# Reading an antibody interface with YunG, mutant by mutant

The target was YunG, from Alphaproteobacteria: MMALALNELEGRLKSAWSVETATTWTRDNPALGQCSVTALVVNDLLGGRILKTRVGPNYHFYNLIDDTRIDLTSSQFGGQIAYEDLPASRDDAFGDTTFKQYQALRRALFLETHSAGCCSFPTLG

The starting binder was an antibody Fv: VH: QVQLVESGPGLVQPSQSLSITCTVSGFSLDENDVHWVRQSPGKGLEWLGVILNIGTTVYNAAFISRLSITKDNSKSQVFFKMNSLQPNDTAVYYCDRDDLYDDYLDYWGQGTLVTVSA VL: DVLMTQSPLSLPVSLGDQASISCRSSQTLLHNNNYYVLEWYLQKPGQSPKLLIYKASELYYGVPDRFSGSGSGTDFTLKISRVEAEDLGVYYCFQDFTIPLTFGGGTKLEIK

Binder residues carry the prefix H: or L: for the heavy or light chain, and target residues have none. Numbering is sequential along each chain rather than by an antibody scheme. Every structure and outcome here was computed, and none was confirmed by experiment.

The site was mostly helical. The heavy chain faced Asp44 and the stretch around Arg106, Arg107 and Phe110, while the light chain met Thr98, Phe99 and a loop bearing Glu20. Both chains reached Phe94 and Lys100.

## The heavy-chain loops and their light-chain neighbours

The short version for H:Y101S + L:V37L + L:F97I: much worse predicted binding than the start. H:Tyr101 in CDR-H3 had rested against Phe110 and Leu111, whereas the small serine found no lasting partner. L:Leu37 touched Lys100 as the valine had. L:Ile97 in CDR-L3 kept its contacts with Thr98 and Phe99 but lost a backbone hydrogen bond to Lys100, and the salt bridge from H:Asp103 to that lysine also went. Any of these losses could have mattered. The start remained the current lead.

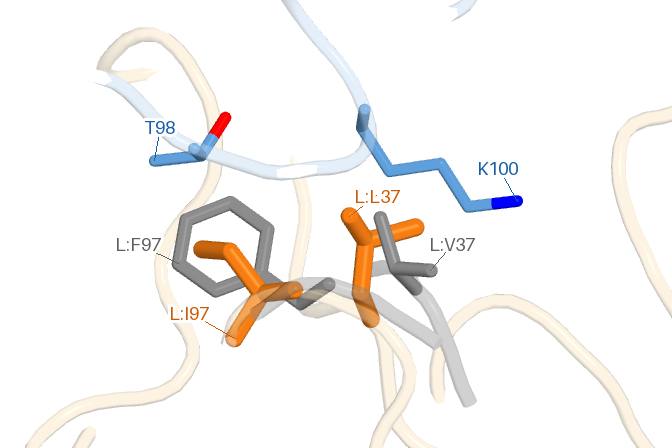
L:F97I and L:V37L beside Thr98 and Lys100, with old side chains in gray, new ones in orange and target residues in blue. Dashes in these pictures mark polar contacts in a single prediction; the discussion ignores those that don't recur across predictions.

According to the prediction, H:E31D made the binder no better or worse at holding the target. The shorter acid in CDR-H1 still reached Phe110. Arg107 lost a hydrogen bond with H:Leu100 and a salt bridge with H:Asp103, at no apparent net cost. The substitution was not kept.

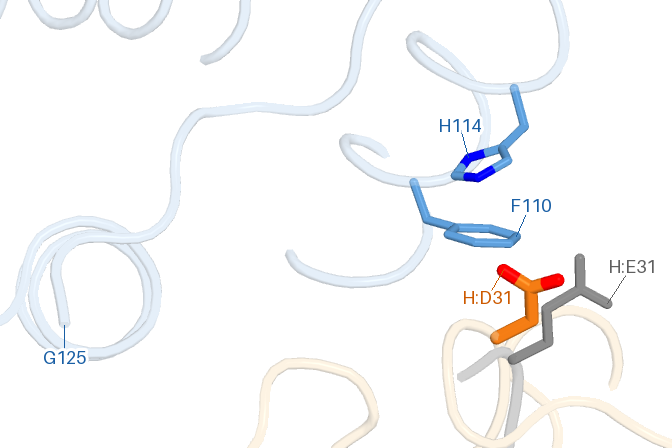
H:E31D with Phe110 and His114.

Relative to the current lead, H:L52I strengthened the modelled interaction. In CDR-H2, leucine had lain against Tyr102 and Arg106; isoleucine kept Arg106 and exchanged Tyr102 for Asp44. Elsewhere, H:His35 now met Phe99, H:Ile54 met Leu45 and H:Leu100 met Arg106. Moving the side chain's branch closer to the backbone may have let the loops settle more snugly. This mutant became the current lead.

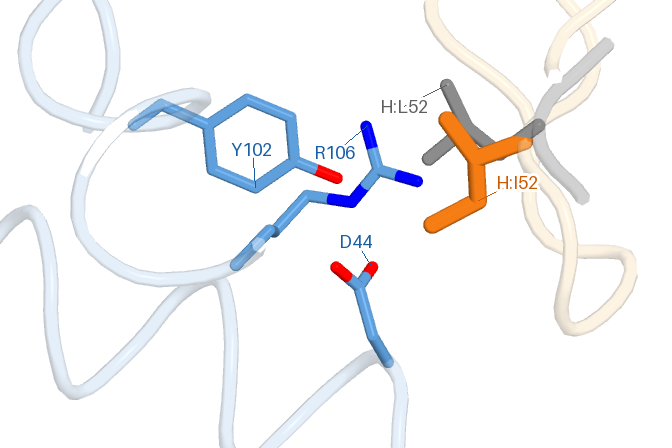
H:L52I among Asp44, Tyr102 and Arg106.

For H:I54L + H:L100I + H:D103L, the forecast was better binding. H:Leu54 stayed against Asp44 and Leu45, while H:Ile100 touched Arg107 and Phe110 in place of Arg106 and Arg107. The backbone hydrogen bond to Arg107 passed from H:Leu100 to H:Tyr101.

The sharpest chemical change was in CDR-H3, where H:Leu103 gave up the aspartate's salt bridges to Lys100 and Arg107 and its hydrogen bond to Gln103. It kept the backbone bond to Lys100 and lay along Gln103 and Arg107, whose carbon-rich stems can suit a nonpolar partner. No substitution could be credited alone, and all three entered the current lead.

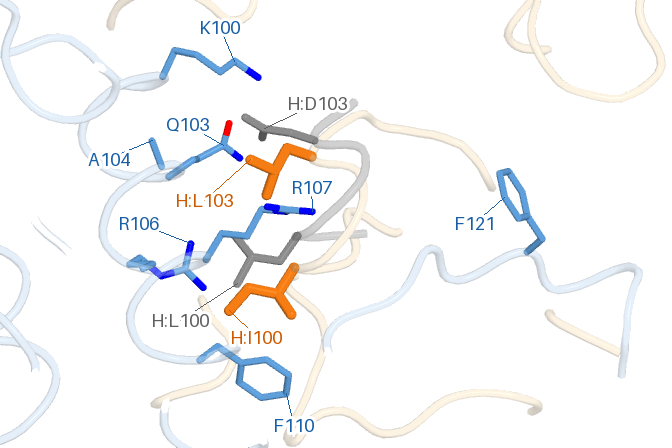
H:D103L and H:L100I near Lys100, Gln103, Arg107 and Phe110.

H:V58Y was predicted to leave the binder worse at holding the target. The CDR-H2 valine had touched only Phe94. Tyrosine kept that contact and added packing and hydrogen bonds with Arg90 and Tyr102, but H:Thr56 came away from Asp44. The large ring may have disturbed the loop's fit by more than its new contacts repaid. Valine stayed.

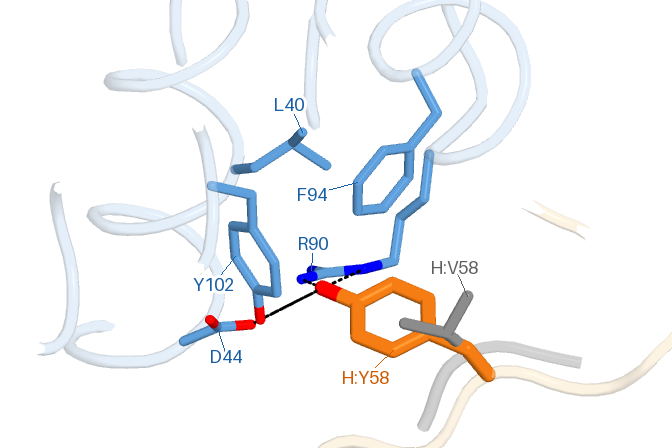
H:V58Y with Asp44, Arg90, Phe94 and Tyr102.

## CDR-L3 and CDR-H3, from Thr98 to Leu111

Compared with the current lead, L:T98R made the computed interaction neither stronger nor weaker. The CDR-L3 threonine had only grazed Phe99, and arginine leaned on the target's Thr98 without finding a salt bridge. This suggested a peripheral position, and the lead was unchanged.

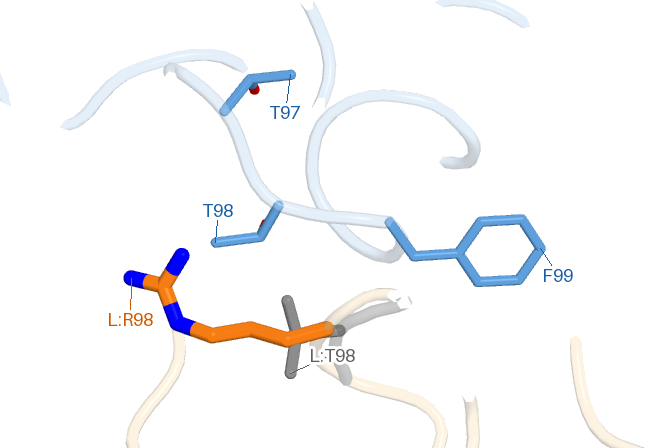
L:T98R beside the target's Thr97, Thr98 and Phe99.

The short version for H:Y101E: no change expected in binding. Like tyrosine, glutamate lay against Phe110 and Leu111 and made the backbone hydrogen bond to Arg107. An aromatic ring therefore seemed dispensable, perhaps because glutamate had the reach that the earlier serine lacked. The current lead stayed as it was.

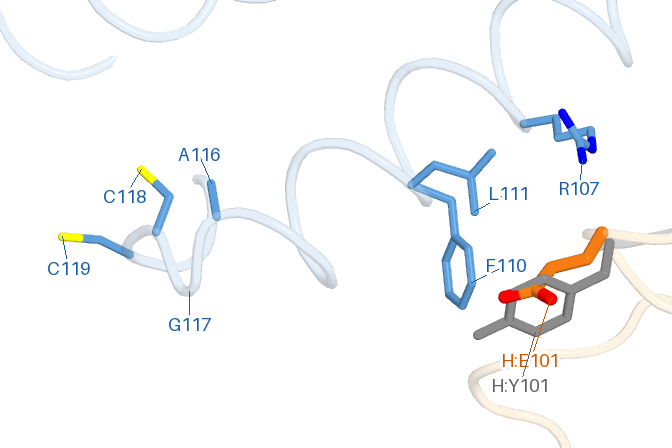
H:Y101E with Arg107, Phe110 and Leu111.

According to the prediction, L:F97P made the binder far worse at holding the target. Phenylalanine had covered Thr98 while its backbone bonded to those of Phe99 and Lys100. Proline retained only the bond to Phe99, and L:His31 lost its packing against Glu20. Proline's ring restricts the backbone, which plausibly spoiled the alignment of CDR-L3 with the target. The mutant was dropped.

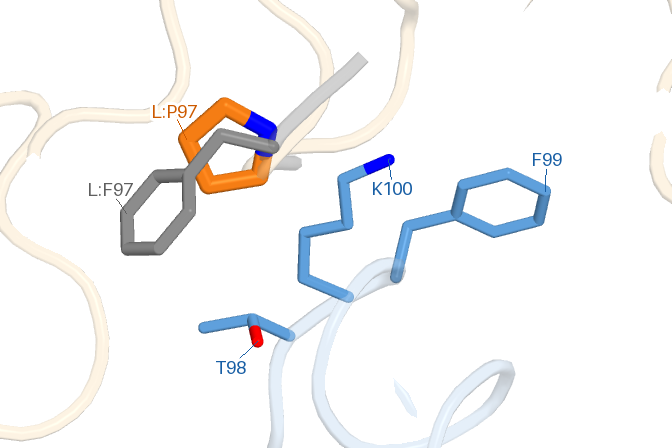
L:F97P facing Thr98, Phe99 and Lys100.

Relative to the current lead, H:D98Q left the predicted strength about the same. Glutamine in CDR-H3 hydrogen-bonded to Gln103 as aspartate had, so the charge appeared unnecessary. H:Leu103 lost its backbone bond to Lys100 with no evident penalty. Aspartate was retained.

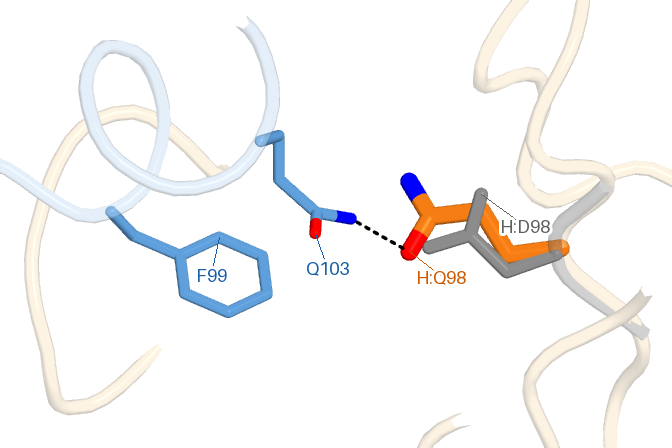
H:D98Q near Phe99 and Gln103.

## The Glu20 loop and the Phe99 patch

For H:Y101E + L:N32S + L:I99L, the prediction was better binding. H:Glu101 again preserved the tyrosine's contacts, and L:Leu99 in CDR-L3 sat against Phe94 and Phe99 as isoleucine had. In CDR-L1, L:Asn32 had touched Thr23 and bonded to Gln101 and the backbones of Val19 and Glu20; serine confined its packing and hydrogen bonding to Glu20.

Since H:Y101E alone had been neutral, the gain probably involved the light chain, though the contacts did not explain it. All three substitutions were carried into the current lead.

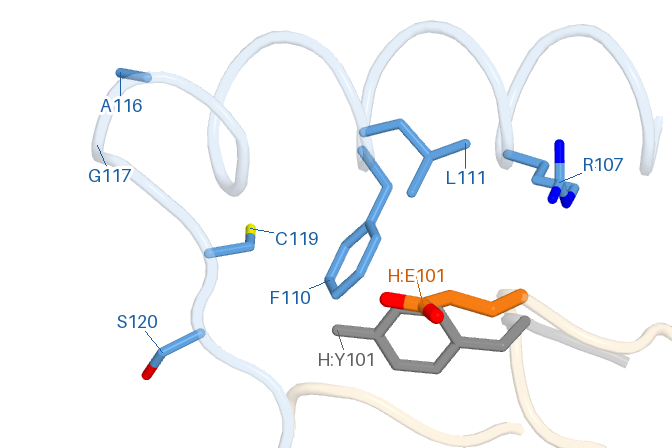
H:Y101E beside Arg107, Phe110 and Leu111.

L:N34Y was predicted to make the binder no better or worse at holding YunG. The CDR-L1 asparagine had hydrogen-bonded to Glu20, which tyrosine merely brushed. With L:His31 and L:Ser32 also engaging Glu20, that bond may have been expendable. Asparagine stayed.

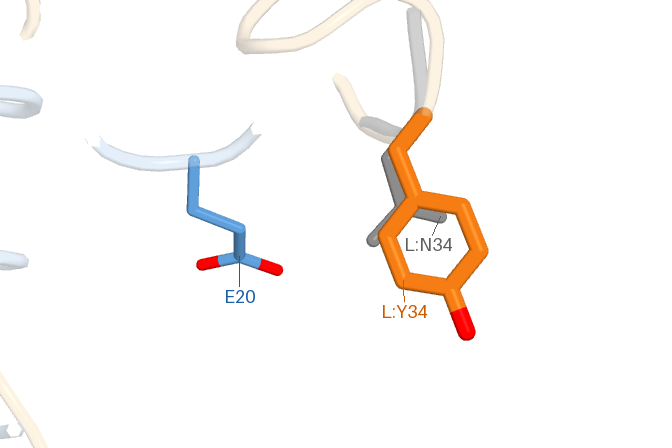
L:N34Y next to Glu20.

Against the current lead, L:L101H weakened the modelled interaction. Histidine in CDR-L3 still touched Phe99, as leucine had, but H:His35 and H:Val50 lost contact with that ring. A flat, polar side chain probably fitted poorly in the largely nonpolar cradle that the heavy and light chains formed around it. Leucine was kept.

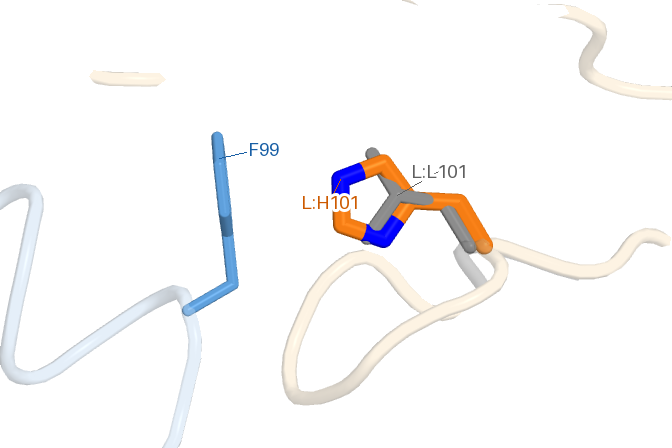
L:L101H next to Phe99.

## Around Arg106 and Lys100

The short version for H:D33W: far worse predicted binding. The CDR-H1 aspartate had formed a salt bridge with Arg106. Tryptophan spread across Phe99, Tyr102, Gln103 and Arg106 but could not pair with the charge. H:Ile52 and H:Ile100 also lost Arg106, although H:Leu54 picked it up. The missing charge, the added bulk or both could have been responsible, and the mutant was set aside.

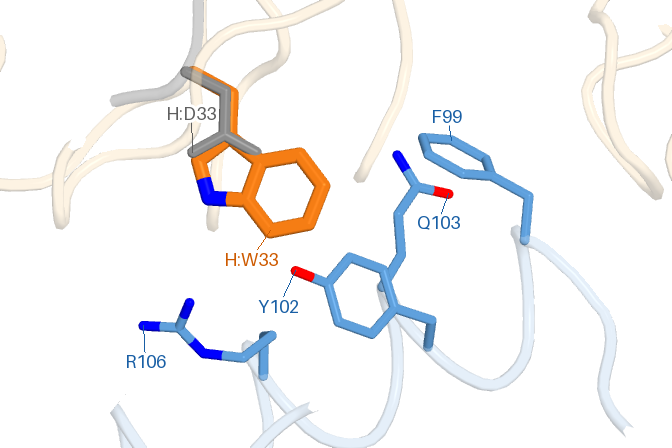
H:D33W among Phe99, Tyr102, Gln103 and Arg106.

According to the prediction, H:L103W + L:S32D + L:V37R made the binder much worse at holding the target. H:Trp103 added contact with Arg106 but lost the backbone bond to Lys100. In CDR-L1, L:Asp32 replaced a hydrogen bond to Glu20 with a negative charge beside that acid, and L:Arg37 brought a positive charge to Lys100 where valine had been neutral. Repulsion was a plausible cause, though it could not be separated from the tryptophan's effect. None was kept.

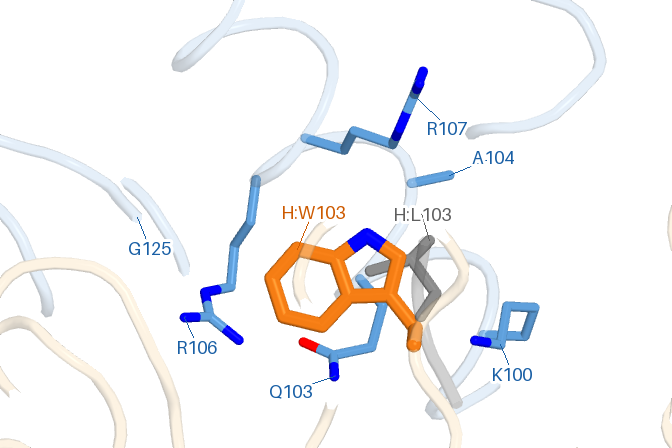
H:L103W with Lys100, Gln103, Arg106 and Arg107.

Relative to the current lead, L:F97L neither strengthened nor weakened the computed interaction. Leucine preserved the packing against Thr98 and the backbone bonds to Phe99 and Lys100. The isoleucine and proline mutants had each lost the Lys100 bond, so backbone geometry appeared to matter more here than aromatic character. Phenylalanine remained.

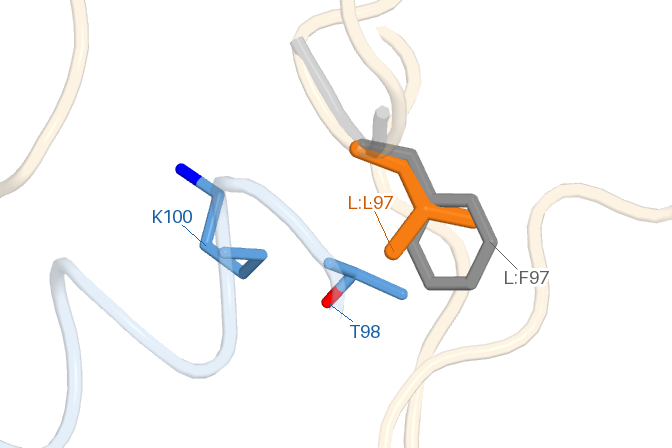
L:F97L beside Thr98 and Lys100.

## The flanks at Asp44 and Glu20

For H:T56Y + L:H31N + L:N34K, the forecast was worse binding. In CDR-H2, H:Tyr56 traded threonine's hydrogen bond to Asp44 for one to the Asn43 backbone. L:His31 had bonded to Glu20 and nestled against Glu20, Lys100 and Gln101, all of which asparagine scarcely reached. L:Lys34 touched Val19 instead of bonding to Glu20, and L:Ser32 also switched from Glu20 to Val19. This broad retreat of CDR-L1 from Glu20 may have caused the decline, though no substitution was isolated. The current lead stood.

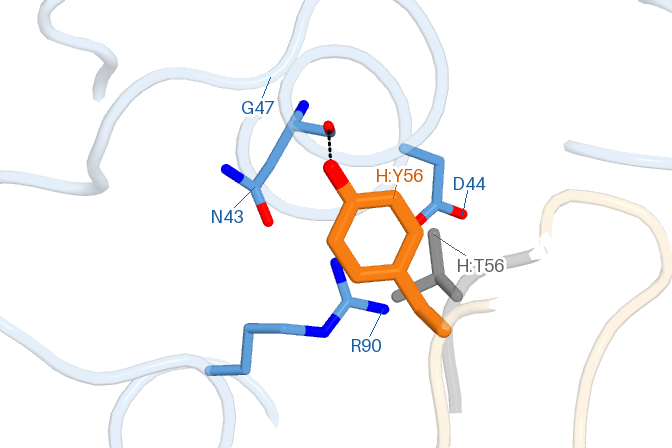
H:T56Y with Asn43, Asp44 and Arg90.

## The whole interface

The best design overall carried H:L52I + H:I54L + H:L100I + H:Y101E + H:D103L + L:N32S + L:I99L. It was predicted to bind far better than the start, with a confidently modelled interface.

Its sequence was: VH: QVQLVESGPGLVQPSQSLSITCTVSGFSLDENDVHWVRQSPGKGLEWLGVIINLGTTVYNAAFISRLSITKDNSKSQVFFKMNSLQPNDTAVYYCDRDDIEDLYLDYWGQGTLVTVSA VL: DVLMTQSPLSLPVSLGDQASISCRSSQTLLHSNNYYVLEWYLQKPGQSPKLLIYKASELYYGVPDRFSGSGSGTDFTLKISRVEAEDLGVYYCFQDFTLPLTFGGGTKLEIK

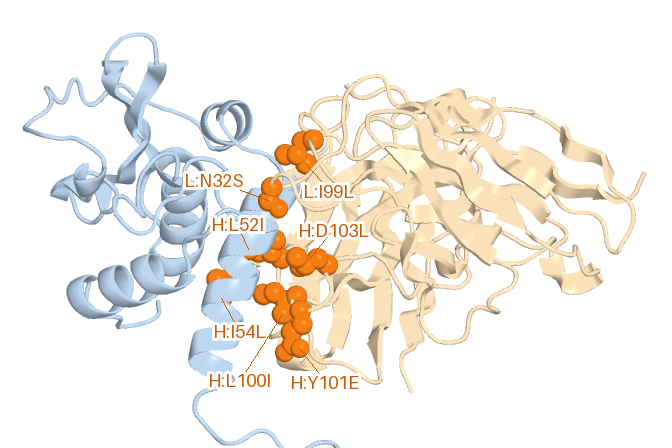
The whole final complex, with YunG in pale blue, the binder in pale orange and side chains that differ from the start as orange spheres.

The predictions favored a binder that met YunG with medium-sized nonpolar side chains: H:Ile52 and H:Leu54 near Asp44, H:Ile100 and H:Leu103 along the arginine-bearing helix, and H:Val58, L:Leu99 and L:Leu101 around Phe94 and Phe99. The favored design paired the acids H:Asp33 and L:Asp96 with Arg106 and Lys100, respectively, and offered Glu20 hydrogen bonds from L:His31 and L:Ser32. Either phenylalanine or leucine served at L:97, where each kept the backbone pairing, and either tyrosine or glutamate at H:101 reached Phe110 and Leu111.

The predictions disfavored proline at L:97, histidine at L:101 and large aromatics at H:33 or H:58, even though those aromatics added contacts. Less certainly, since the evidence came from combined substitutions, they argued against placing like charges beside Glu20 or Lys100, or letting CDR-L1 slip away from Glu20.